User: The target, Neisseria RNA polymerase subunit sigma: MQRSQYAYVAGKLGVLLSVDAEDPEPFFFPCDMLNIQNPMFLMLMSDSPQLREFLVRNIDNIANDTEAFVNRYDLNRHMIYNTLLMVEGKQLDRLKQRSEKVLAHPAPNKWLQKRLYDYRFFLAFAEQDAEAMKVALEPLFDKKTARMAAKETLSYFDFYLQPQIVTYAKIASMHGFDLGIDHEIAPRDLIVYDPLPADEYQDIFDFMKQYDLSYPYEYLQDWIDYYTFKTDKLVFGNAKRE
The starting minibinder: MSLLDKALKEAGFSKEERKKVRKELRKMKIEIWAYFIKQFLLFIEDVYPNSKEVKEKVKKGMKKVDKEAEKEIESL

Modelled complex:
Amino acid sequence: MQRSQYAYVAGKLGVLLSVDAEDPEPFFFPCDMLNIQNPMFLMLMSDSPQLREFLVRNIDNIANDTEAFVNRYDLNRHMIYNTLLMVEGKQLDRLKQRSEKVLAHPAPNKWLQKRLYDYRFFLAFAEQDAEAMKVALEPLFDKKTARMAAKETLSYFDFYLQPQIVTYAKIASMHGFDLGIDHEIAPRDLIVYDPLPADEYQDIFDFMKQYDLSYPYEYLQDWIDYYTFKTDKLVFGNAKRE
Amino acid sequence: MSLLDKALKEAGFSKEERKKVRKELRKMKIEIWAYFIKQFLLFIEDVYPNSKEVKEKVKKGMKKVDKEAEKEIESL
């Protein structure tokens, strides 16, 4: 499928641009799943086993296991960690505990309350309950809710995809769960996990070939560690970003 | 000073040579960013292959990306 190759190129380019050591303020590995220009979203939409494996391998470099939600950025990292635990599909008890803690103590702030649908899905996945997964996504089909969730992430379009539905349903498909979703904002063809043959994922630039994401690439891992350390120091050392 | 700038200095590049190298790398980064956005637009078009509206919006988006990239490069 041509879209899988486009998403592969876009996702890999986005990661490579985000780990460029030449930025005076190092870019975080993407932490907002609702932005469909996010490299992680595009990597998942590519269905590439190589890019999926890169995400799982780097979970601790991308996010952390902190329970402290000082700001929206901490929440985004916590959600990305849970999403990558789902992509991995092996640490389900950890995913469950992390998700139950958030749902049991919903903070009064608006930015956490907008993410409770995400945590209901994380819990349903941790419990391997396909019906509960489907139920957790149902509120996102409300036209107003879906449009608001996608509006700020589609700078060139009015509204075409609901990124939470597509991402979470795709991950469920990766693990053999069919949630029965087929909708204009979450098309079945995009949701079904269907990798291309490995030789059909092509790097279009020579510099992309330097960063083989299929296995630990010591040069790239050192670069990711450098950016993660610098970003954590800048963000957590200056917790308030106004 | 960036890691690249330090490496270039150790390799014997002058301050003016390092400035030229960094300008070319910024240009390349902008061009790669433009390709990222274009690949994303092509992904969206392929999700909705029978939508005339999506095809037109993608066409306009491609032109806008090229225009923005040219603007950023000229400001270097």
Where do they meet?

Reply: The binder's second helix lies along a largely hydrophobic target surface including Y6, A10, L13 and L42, while its third meets Y156 and F157. All structures and outcomes here are computed and may not reflect real binding. Mutated positions are the binder's; the residues they contact are the target's.

User: F36 touches A10, G14 and L42. Is F to Y at position 36 deleterious?

Reply: No, it is predicted to be advantageous, and becomes the best design so far. Tyrosine keeps those contacts and adds L13 and L17. Its hydroxyl probably helps through a hydrogen bond to Q37's backbone.

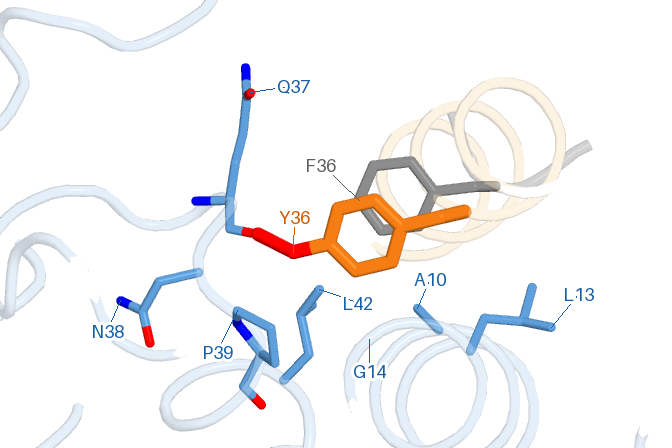
F to Y at position 36 near target A10, L13 and Q37, with old side chains gray, new orange and target residues blue. The close-ups each come from a single predicted structure, whose polar contacts are dashed; the text goes by what most predictions agree on, which may be fewer bonds.

User: Each round builds on the best design so far. Binder L42 rests on Y6. Does L to E at position 42 gain or lose affinity?

Reply: It loses much predicted affinity. Glutamate still reaches Y6, but a carboxylate probably suits that ring poorly.

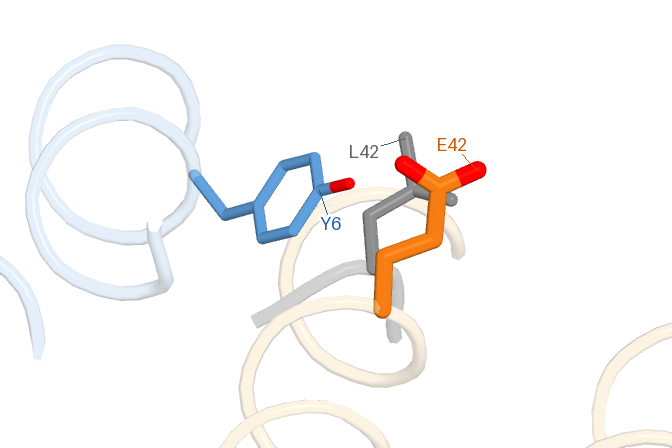
L to E at position 42 beside target Y6.

User: F40 contacts I36, Q37 and L42. Does F to W at position 40 help or harm?

Reply: It harms predicted binding. Tryptophan trades Q37 for F41, T153 and L154, but may be too bulky to sit comfortably.

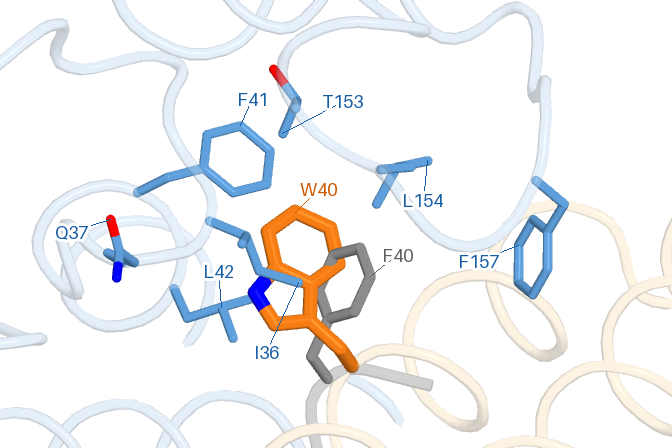
F to W at position 40 among target I36, L42 and L154.

User: Would E to S at position 24, F to L at 43 and K to E at 60 be a step backward? E24 touches V235; F43 touches R3, A7, F41, L42, M45 and L190; K60 has no steady partner.

Reply: Yes, predicted binding worsens sharply. Serine only grazes the target, glutamate stays free, and leucine retains just R3 and A7. An underfilled pocket at 43 is plausible, though not isolated.

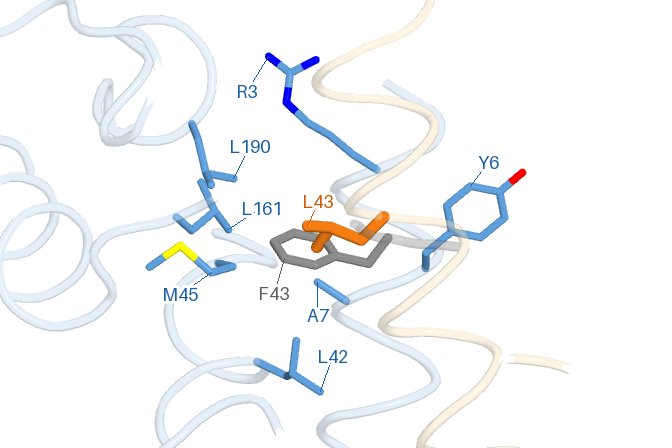
F to L at position 43 near target R3, A7 and M45.

User: Do F to L at position 13, R to E at 26 and F to Y at 43 enhance binding? F13 touches F236, R26 pairs with E22, and F43 occupies that pocket.

Reply: No, they greatly reduce predicted binding. The binder cannot be placed reliably, so charge repulsion at 26 or a buried hydroxyl at 43 are only guesses.

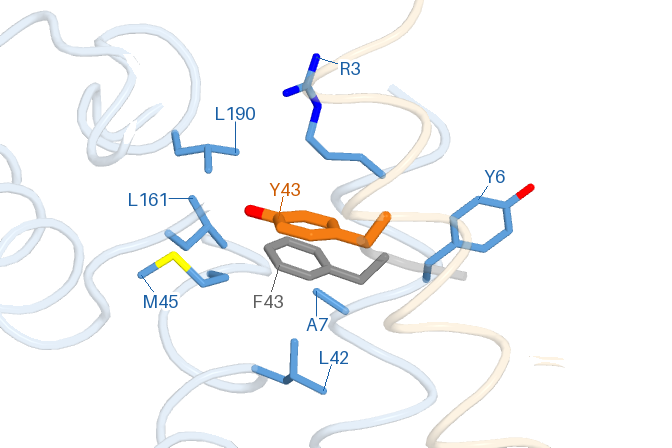
F to Y at position 43 near target A7, M45 and L190.

User: Say we put in E to Q at position 24, L to I at 41 and L to K at 42, which touch V235, F157 and Y6 respectively. Gain, loss or no real change?

Reply: A predicted loss. Glutamine lets go of V235, while the others keep their partners. Charge at 42 may again be unwelcome, but the mutations cannot be separated.

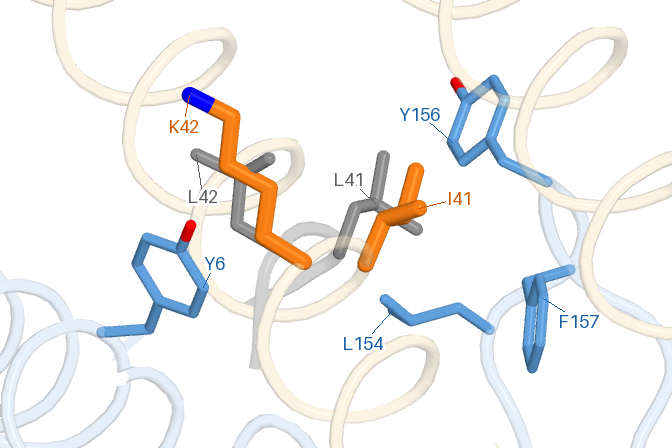
L to I at position 41 and L to K at 42 near target F157 and Y6.

User: R26 pairs with E22, I44 touches L161, and V54 touches Y160. Are R to K at position 26, I to E at 44 and V to E at 54 deleterious?

Reply: Yes, severely so in the prediction, which leaves the binding arrangement uncertain. Two charges replacing hydrophobic contacts could be responsible.

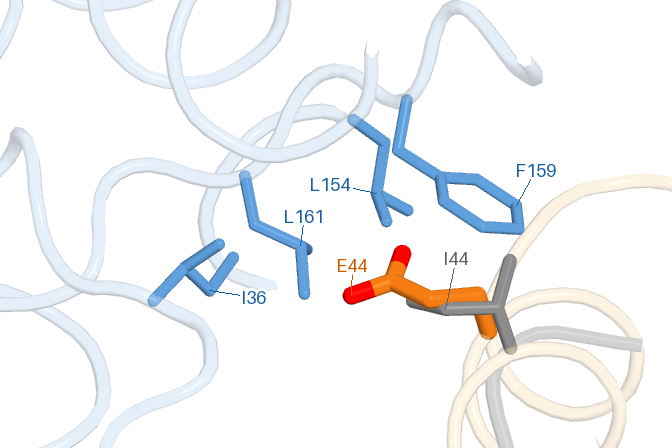
I to E at position 44 near target L154 and L161.

User: Y36 has its packing and its bond to Q37. Does Y to H at position 36 gain or lose affinity?

Reply: It loses predicted affinity. Histidine keeps A10, L13 and L17 but drops G14, L42 and the hydrogen bond, probably because it is shorter.

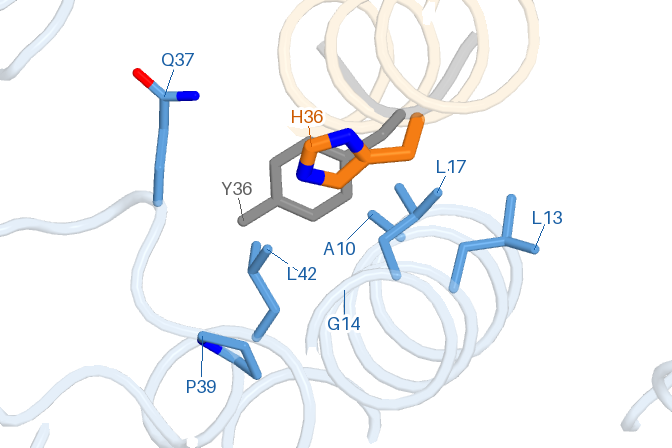
Y to H at position 36 near target A10, L13 and L17.

User: I32 touches L13, L17 and F207; binder L42 touches Y6. Do I to V at position 32 and L to W at 42 help or harm?

Reply: They harm predicted binding considerably. Valine holds only L17, and tryptophan finds nothing beyond Y6. Lost packing, excess bulk or both could be responsible.

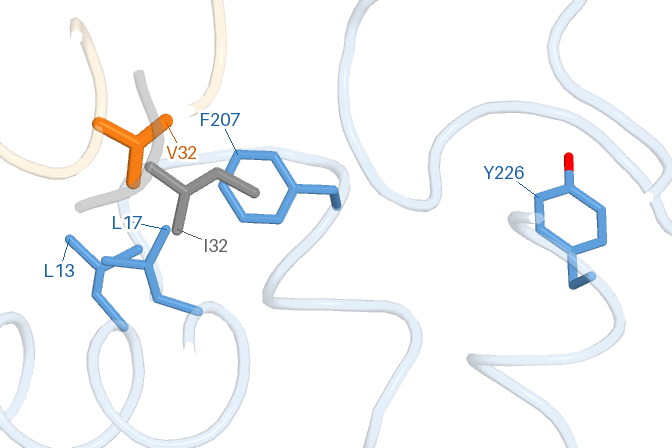
I to V at position 32 near target L13, L17 and F207.

User: Would R to K at position 26, Y to K at 36 and F to I at 43 be a step backward? They replace E22's partner and two well-packed rings.

Reply: Yes, a large one in the model. The E22 salt bridge disappears, K36 keeps only A10 and L13, and I43 reaches just R3, Y6 and A7. Losing both rings probably hollows out the interface.

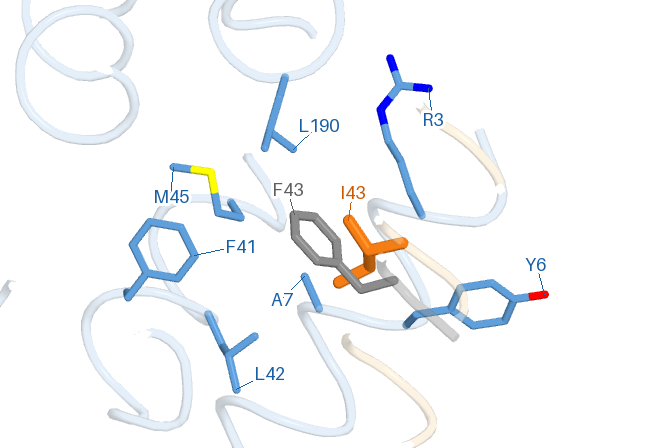
F to I at position 43 near target R3, Y6 and A7.

User: V21 touches T231; Q39 touches V9 and A10. Do V to K at position 21 and Q to H at 39 enhance binding?

Reply: Yes, they enhance predicted binding, and both carry forward. The binder shifts, losing Y36's hydrogen bond. Lysine meets F229, and histidine adds Y6, I204 and F205. A ring may suit those aromatic neighbors, though either mutation could be responsible.

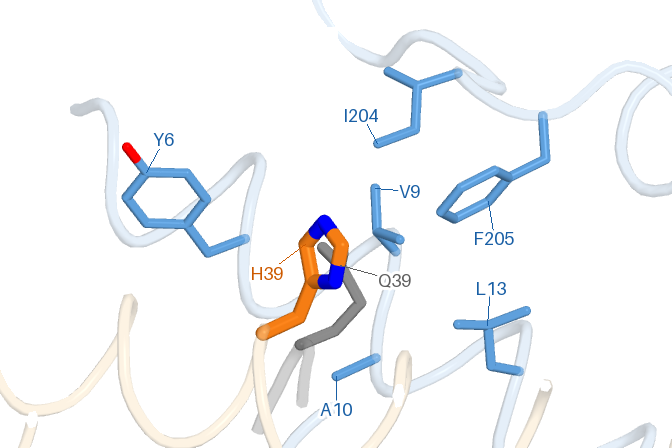
Q to H at position 39 near target Y6, I204 and F205.

User: Say we add L to R at position 3, L to H at 25 and V to T at 47. L3 touches P24, L25 grazes A21 and T228, and V47 touches L190. Gain, loss or no real change?

Reply: A predicted gain, and all three stay. Arginine forms salt bridges with E22 and D225, histidine hydrogen-bonds to D20, and threonine makes only glancing contact. Matching this acidic patch probably helps, though no mutation is tested alone.

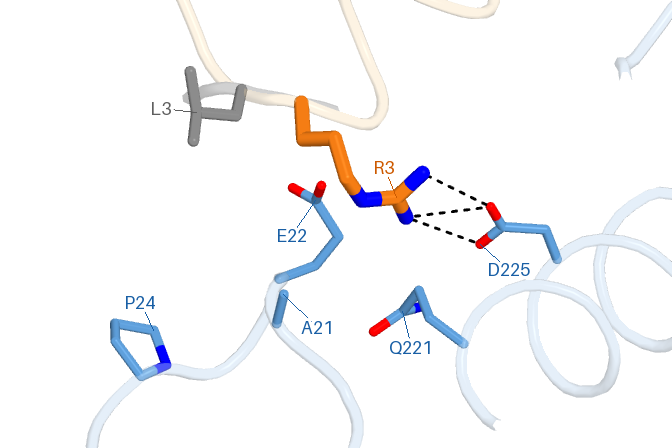
L to R at position 3 near target E22 and D225.

User: A11 touches K233, Y35 touches F205, and D46 touches Y6 and bonds to target R3's backbone. Are A to R at position 11, Y to L at 35 and D to E at 46 deleterious?

Reply: No, they are predicted to be about neutral, and are not kept. Arginine makes little contact, leucine adds F207, and glutamate loses the hydrogen bond. Small effects may cancel.

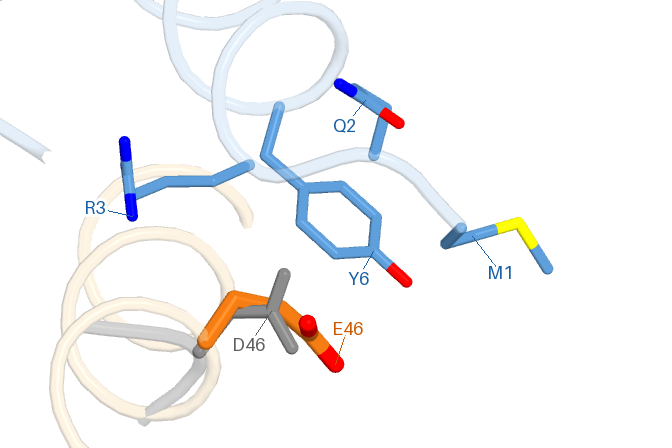
D to E at position 46 near target R3 and Y6.

User: With those same mutations at 11 and 35, plus M to H at position 28, which touches T228, is affinity gained or lost?

Reply: Neither; predicted affinity hardly moves, and nothing is kept. Histidine meets Y227, and leucine again adds F207. R11 pairs with D225 while binder R3 releases it, perhaps an even trade.

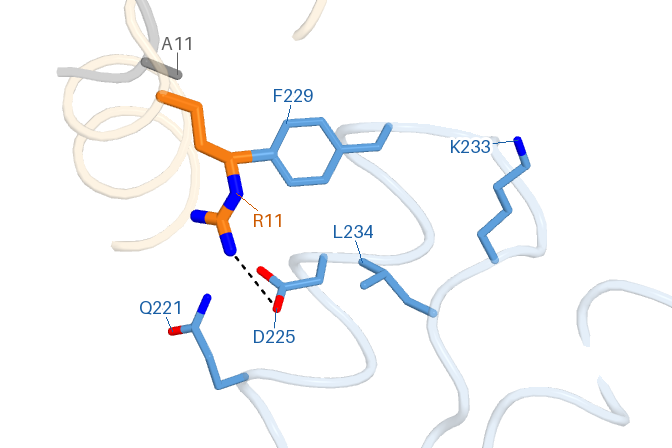
A to R at position 11 near target D225 and F229.

User: A11 and D46 sit as before, and I37 touches Y156. Do A to P at position 11, I to L at 37 and D to H at 46 help or harm?

Reply: Neither, really, in the model, so they are dropped. Proline leaves K233, leucine just brushes Y156, and histidine adds Q2 but loses the hydrogen bond. These contacts seem dispensable.

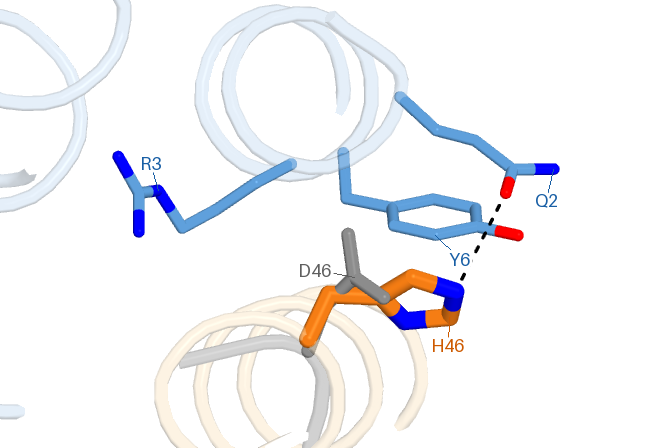
D to H at position 46 near target Q2, R3 and Y6.

User: Which design is best overall, and what does this target want?

Reply: The design with R3, K21, H25, Y36, H39 and T47 is predicted to bind far better than the start: MSRLDKALKEAGFSKEERKKKRKEHRKMKIEIWAYYIKHFLLFIEDTYPNSKEVKEKVKKGMKKVDKEAEKEIESL

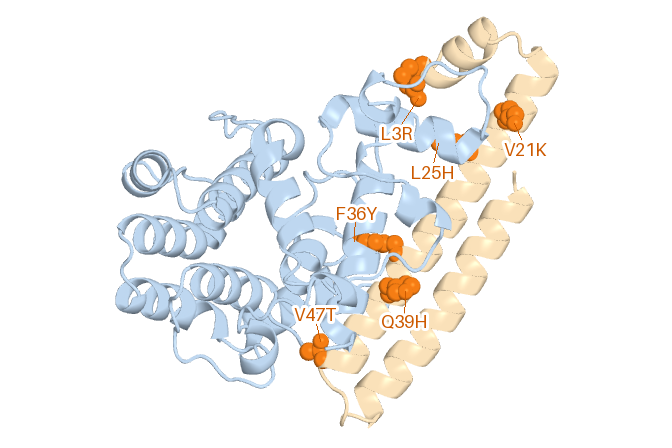
The final complex, target pale blue and binder pale orange, with changed side chains as orange spheres.

The predictions favor a hydrophobic second helix on the binder: tyrosine at 36 over phenylalanine or histidine, phenylalanine at 40 over tryptophan, and leucine at 42 against target Y6. Evidence from combined mutations also favors keeping I32, F43 and I44, placing histidine at 39, and offering the target's acidic D20, E22 and D225 partners such as binder R3 and H25. Positions 11, 35 and 46 appear tolerant. Avoid charges at 36, 42 and 44, and smaller side chains at 32 and 43.